The target is the transcription antitermination factor NusG from Dinghuibacter, possibly a single domain of it: MNLIQGSGGAWYALYTRPRSEKKAAATLSARGITVYCPIQKVRKRWHDRYKIVEEPVFRSYVFVRIRPEERSAVLSDNNIITFVLHCGKPAVIQDREMEGVRTFLETYQDWELRVETNDRVRIDEGPFADYTGIIVRKTKKKASIRLELLNAYLVAEFNDTQYSKV

The starting binder is a 75-residue minibinder: MKKEIKEILKVAEKVESSKSNGIQQLEFELENGTEFTFLFAKSSGKAFVDIDIDGEYFPFEIEIKEFIEILKKLQ

Modelled complex:
Amino acid sequence: MNLIQGSGGAWYALYTRPRSEKKAAATLSARGITVYCPIQKVRKRWHDRYKIVEEPVFRSYVFVRIRPEERSAVLSDNNIITFVLHCGKPAVIQDREMEGVRTFLETYQDWELRVETNDRVRIDEGPFADYTGIIVRKTKKKASIRLELLNAYLVAEFNDTQYSKV
Amino acid sequence: MKKEIKEILKVAEKVESSKSNGIQQLEFELENGTEFTFLFAKSSGKAFVDIDIDGEYFPFEIEIKEFIEILKKLQ
């Protein structure tokens, strides 16, 4: 799908206070701001057992699509620290990068998702998957997409026990 | 522990002395699973911190200058 995006604003990443991503998404959305804060279910150890919790895929970040005049309204939210910056200015995220993230998360929604800033993972096997305007590297059990703004990779990893299903 | 405190102090001082209004993020996990998240924001002069101990969250914020003084005492 090819959207006309230049007339109504641009995508930005916001730093939130730790553990405030969902709250920020809710308060910004209630003010009519377009917000993207994807959530995943994670099995997390709690004392001597596990809990299923819903956590943001991008810890300490939310994404917004705003016009320049809306920047001050975003910064007035108590859950927001500031914009992610590039060369001292709020960094604009290309529409194709955001759409690539959305498509990637939808495609791998049942896989384990994480954001990696370490260059330890080299995903150079398998066919080059074409997710609109992005470069994706894929193996049998891993896929990743480059997030230039965050200088990181969004990585999906498949749990082998799901393959043994009948 | 002293190694982690030294690194936190290094990043805090870098942000405090910086000319730009950037953010520096520092995350690490101890062997027992305790996770630390630090967001040092020059623009506000604050460090935003979370400590996750076995699924219990302890968030706080503190002025970067004050945090640096505390970290120096803990070295």

On the target, the site combines an uncharged patch (Y15, P18, S60, Y61, I81, T82) with basic side chains (R17, R19, K44, R59) and the nearby R45, W46 and H47. The binder meets it mainly with a four-stranded sheet. Nothing here is measured: every structure and every effect on binding is a model's prediction. Each design is compared with the incumbent, the best so far, which is initially the starting binder.

What would you expect from Y57Q in the binder's fourth strand? Expect weaker binding in the prediction. Y57 lies against target R19 and hydrogen-bonds to it, whereas the glutamine variant cannot be placed reliably on the target. Losing that contact may matter, but one substitution cannot show that a ring is required.

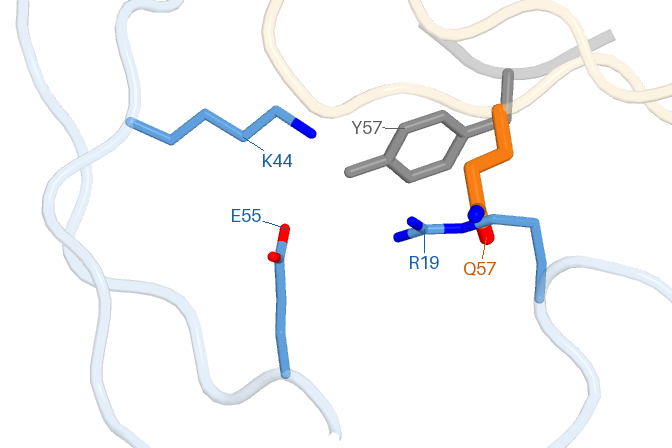
Y57Q is overlaid on the earlier pose near target R19, K44 and E55, with the old side chain gray, the new one orange and target residues blue. Dashes in these pictures mark polar contacts in a single prediction; the text follows the consensus of the predictions, so the two can differ.

Imagine a binder that differs from the incumbent only by N32D, T37L and P59V. How would its affinity compare? It is predicted to be lower. None of the original residues, in a loop and the second and fourth strands, keeps a steady target contact, and the variant's placement is uncertain. The contacts offer no explanation.

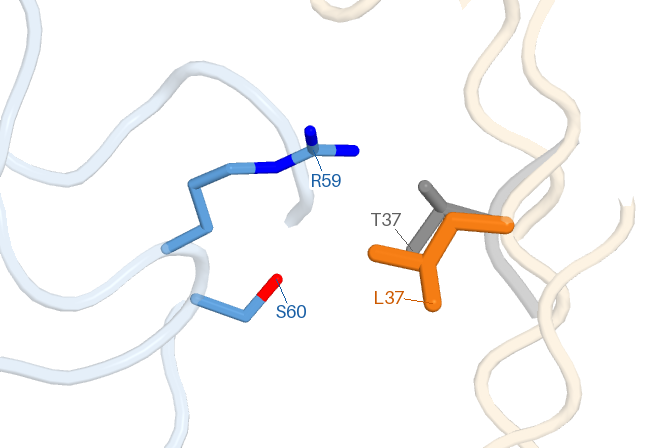
T37L is overlaid on the earlier pose beside target R59 and S60.

Do Q25K, A41N and F48Y together improve, impair or maintain binding? They likely improve it, and this design becomes the incumbent. In the first strand, Q25 only grazes target Y61, but K25 hydrogen-bonds to the backbone of target R59. Y48, in the third strand, preserves phenylalanine's packing against target R17, P18 and I81, while position 41 still just brushes I81. Binder T37 and D52 also settle against target P18 and R19, respectively. The lysine's bond is a plausible contributor, though the three edits cannot be separated.

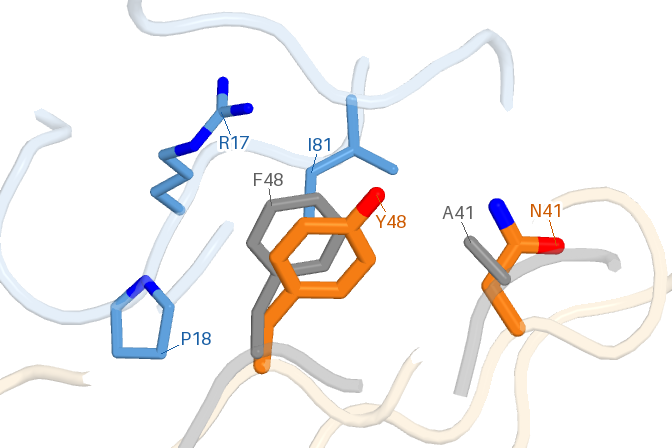
F48Y and A41N are shown with target R17, P18 and I81.

Say we put L39Y into the binder. Gain, loss or no real change? A large predicted loss. L39 sits in the second strand against target P18 and S60, and with tyrosine no dependable pose emerges. The space probably suits a compact hydrophobic side chain better than a long, rigid ring.

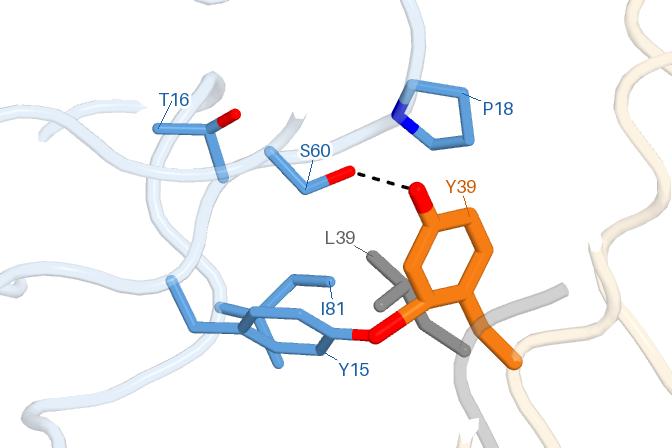
L39Y is shown among target Y15, T16, P18, S60 and I81.

Up, down or flat: where do K25I, T37L and D54T take binding? Sharply down in the model, which finds no convincing pose. In the incumbent, K25 bonds to the backbone of target R59, T37 rests on target P18, and the loop residue D54 hydrogen-bonds to target H47. Isoleucine cannot make lysine's bond, and threonine is shorter than needed to mimic a carboxylate, so lost polar contacts are one possible cause.

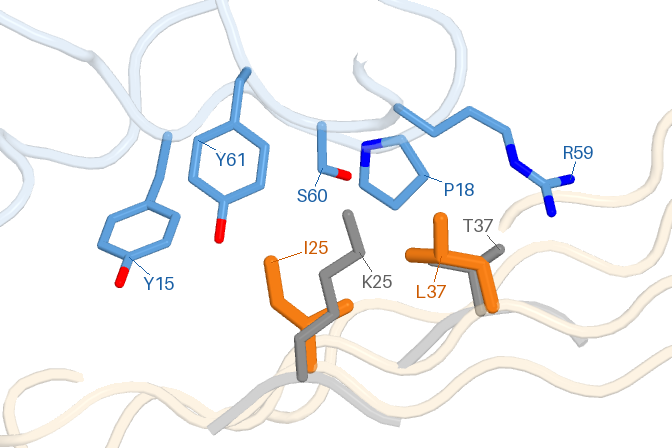
K25I and T37L are shown with target Y15, P18, R59, S60 and Y61.

True or false: with Y48A, the binder no longer holds the target as well as the incumbent does. True, it is predicted to bind less well. The tyrosine spans target R17, P18 and I81, while alanine reaches only P18. This single edit suggests that the ring's broad surface earns its place.

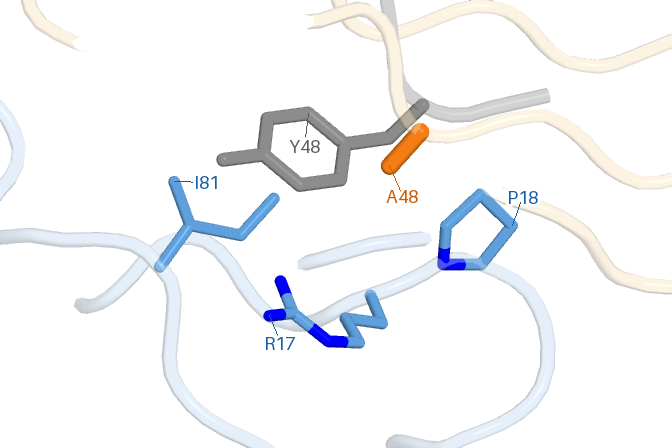
Y48A is shown facing target R17, P18 and I81.

What would you expect from N32D alone? Expect roughly unchanged binding. Neither asparagine nor aspartate in this binder loop makes a lasting target contact, so the added charge seems to have no partner. The incumbent stays.

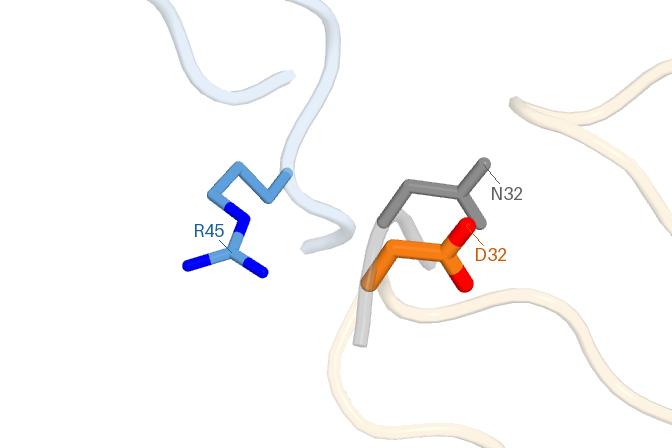
N32D is shown near target R45.

Suppose the binder carries D52N, Y57T and E61Y. How would its affinity compare? It is computed to be much lower, with no reliable pose. D52 forms salt bridges with target R19 and K44, despite lying near the like-charged target E55. Y57 packs against target R19, and E61 pairs with target R17. Removing two acids and a ring opposite these basic residues could be costly, but no one edit can be blamed.

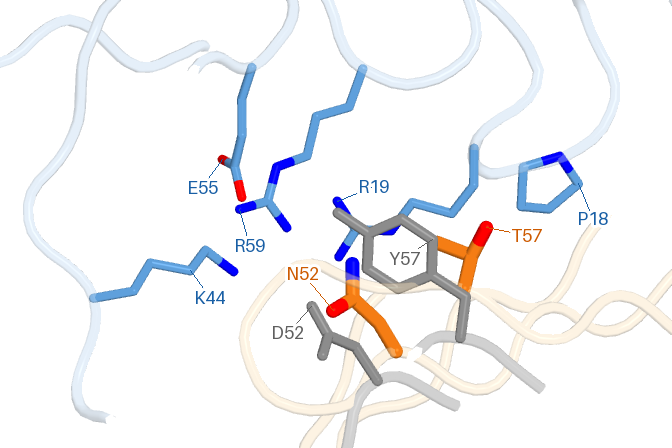
D52N and Y57T are overlaid on the earlier pose with target P18, R19, K44, E55 and R59.

Would I23V improve, impair or maintain binding? It likely improves it, giving a new incumbent. In this binder loop, isoleucine touches target Y15, I81 and T82, while valine keeps only Y15. Meanwhile, binder N41 comes to rest against target I81. Removing one methyl group may let the neighbouring strand seat more closely.

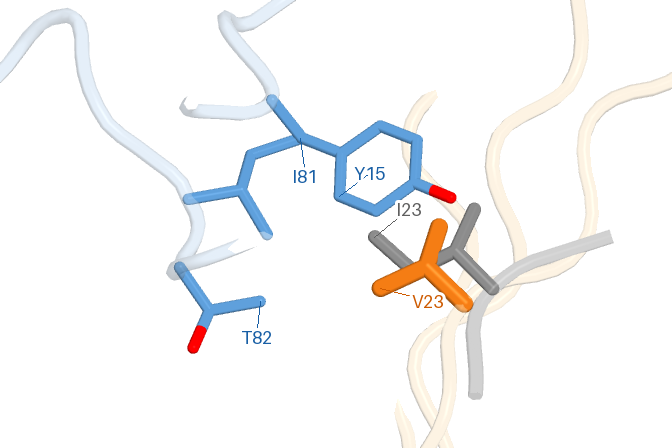
I23V is shown with target Y15, I81 and T82.

Say we combine V23A, E27A and Y48Q. Gain, loss or no real change? A heavy loss is predicted, and the binder's position becomes uncertain. The edits shrink the side chain on target Y15, remove an acid that skims target R59, and replace the ring on target R17 and I81 with a flexible amide. Lost packing would fit the Y48A result, though the individual costs are unknown.

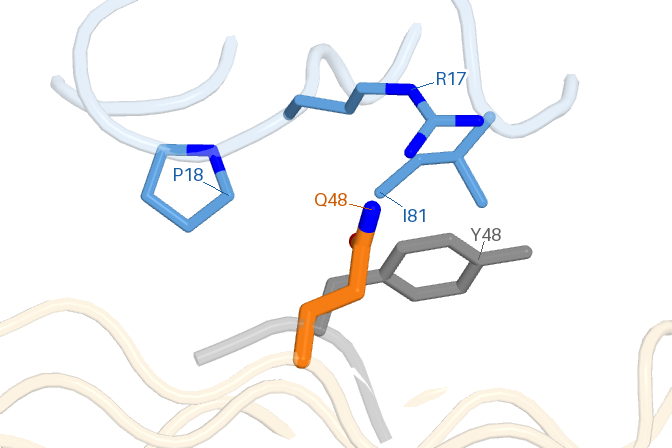
Y48Q is overlaid on the earlier pose with target R17, P18 and I81.

Up, down or flat for Y57P? Flat, says the model, so the incumbent stands. Tyrosine packs against target R19, while proline hardly reaches it. The ring therefore looks dispensable in this binder. The contacts do not explain why proline is tolerated here when glutamine fares worse in the starting design.

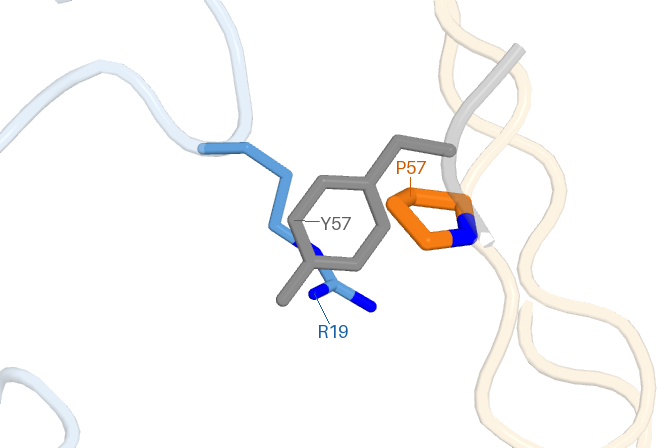
Y57P is shown beside target R19.

True or false: with T37L alone, the binder falls short of the incumbent. False, it is predicted to bind better, and the edit is kept. Both residues pack against target P18, but leucine offers more nonpolar surface to the proline ring. Binder K25 gains a hydrogen bond to target S60 and binder L39 reaches target Y15, although binder E35 loses a salt bridge to target R19. T37L also appears in two earlier losing designs, so a group's result need not describe each member.

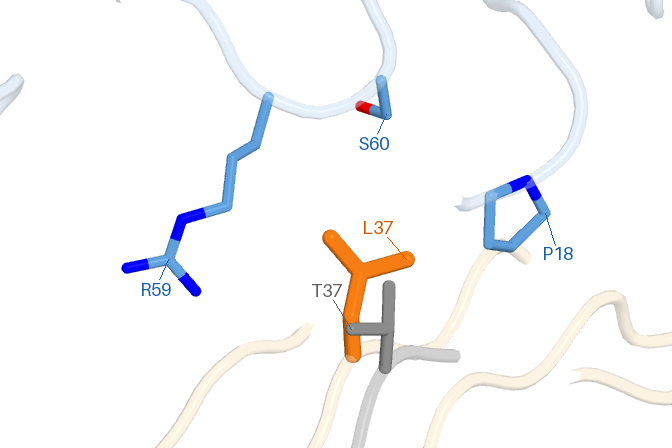
T37L is shown with target P18, R59 and S60.

What would you expect from V23I, N41G and D54S? Expect much weaker binding. I23 keeps target Y15 and regains T82, but G41 gives up the contact with target I81. S54 packs against target W46, as aspartate does, and adds a bond to the backbone of target R45. Binder E27 and E35 gain salt bridges to target R59 and K44, while binder D52 nears the negative target E55. Undoing I23V and placing a flexible glycine in a strand may outweigh the new bonds.

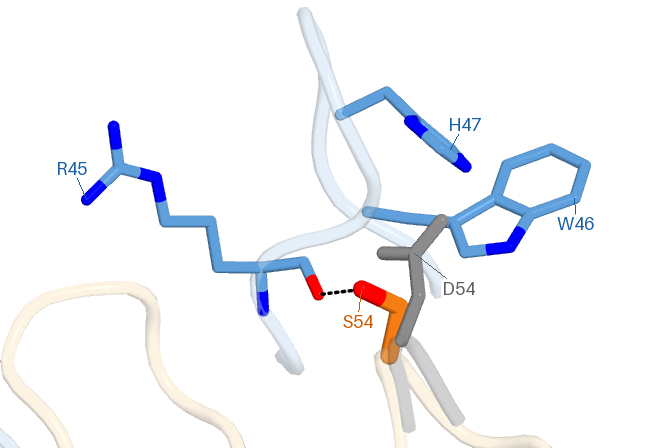
D54S is shown with target R45, W46 and H47, with the old binder overlaid on the new pose.

Imagine the incumbent with D52Y, Y57N and P59V. How would its affinity compare? It is predicted to be higher, and all three edits are carried forward. D52's salt bridges to target R19 and K44 give way to a tyrosine that lies along K44 and hydrogen-bonds to the backbone of target R45. N57 still packs against target R19, and V59 brushes R19 as well as P18. Elsewhere, binder E27 and E35 pair with target R59 and K44, and binder L37 reaches R59, while binder D50 loses its bridge to R19. A ring may suit lysine's hydrocarbon stem, and valine generally suits a strand better than proline, but the credit cannot be divided.

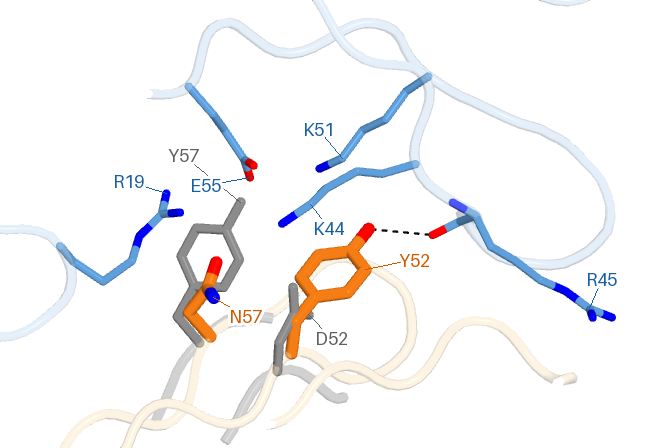
D52Y and Y57N are shown with target R19, K44, R45, K51 and E55.

Does N32D improve, impair or maintain binding in this incumbent? It likely maintains it, and the edit is not adopted. Either residue only grazes target R45, and binder L37 slips off target S60. A nearby arginine apparently does not guarantee a useful salt bridge.

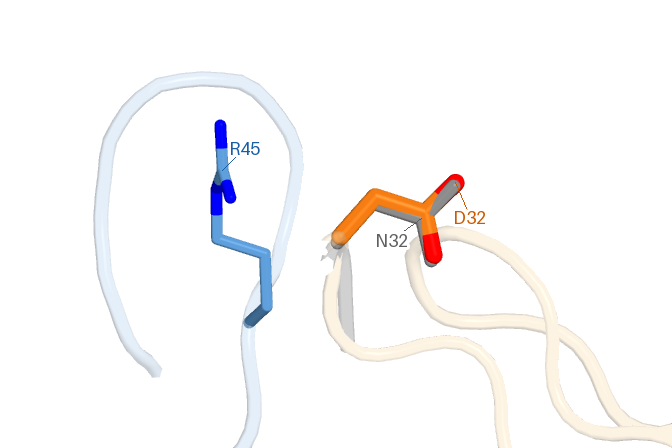
N32D is shown beside target R45.

The best design overall carries I23V, Q25K, T37L, A41N, F48Y, D52Y, Y57N and P59V. It has a confidently modelled interface and is predicted to bind far better than the start: MKKEIKEILKVAEKVESSKSNGVQKLEFELENGTEFLFLFNKSSGKAYVDIYIDGENFVFEIEIKEFIEILKKLQ

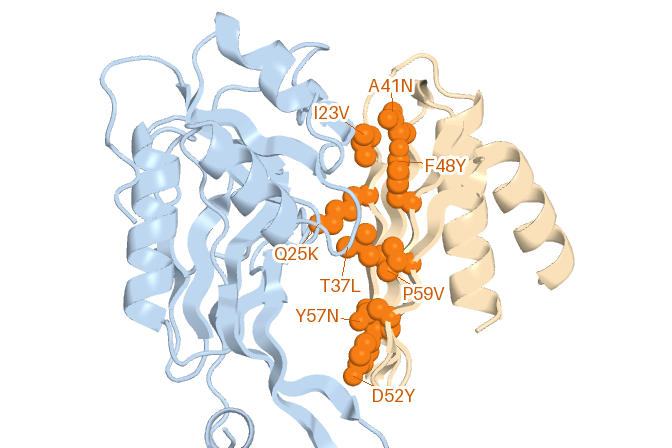
The final complex has the target in pale blue, the binder in pale orange and the side chains that differ from the start as orange spheres.

So what does this target want? The predictions favor a closely fitted hydrophobic centre: binder V23 on target Y15, leucines at binder positions 37 and 39 over target P18, and an aromatic ring at binder 48 across target R17, P18 and I81. These single out fit over bulk, and argue against tyrosine at 39 or alanine at 48.

Around that centre, with less direct evidence, they favor binder K25 bonding to target S60 and the R59 backbone, binder Y52 along target K44, and binder D54 bonding to target H47. Binder acids at 27, 35, 50 and 61 complement target R59, K44 and R17. Binder position 57 can do without a ring, though not every replacement is tolerated, and an acid at 32 offers no predicted benefit. Above all, the predictions warn against removing several packing or polar contacts at once.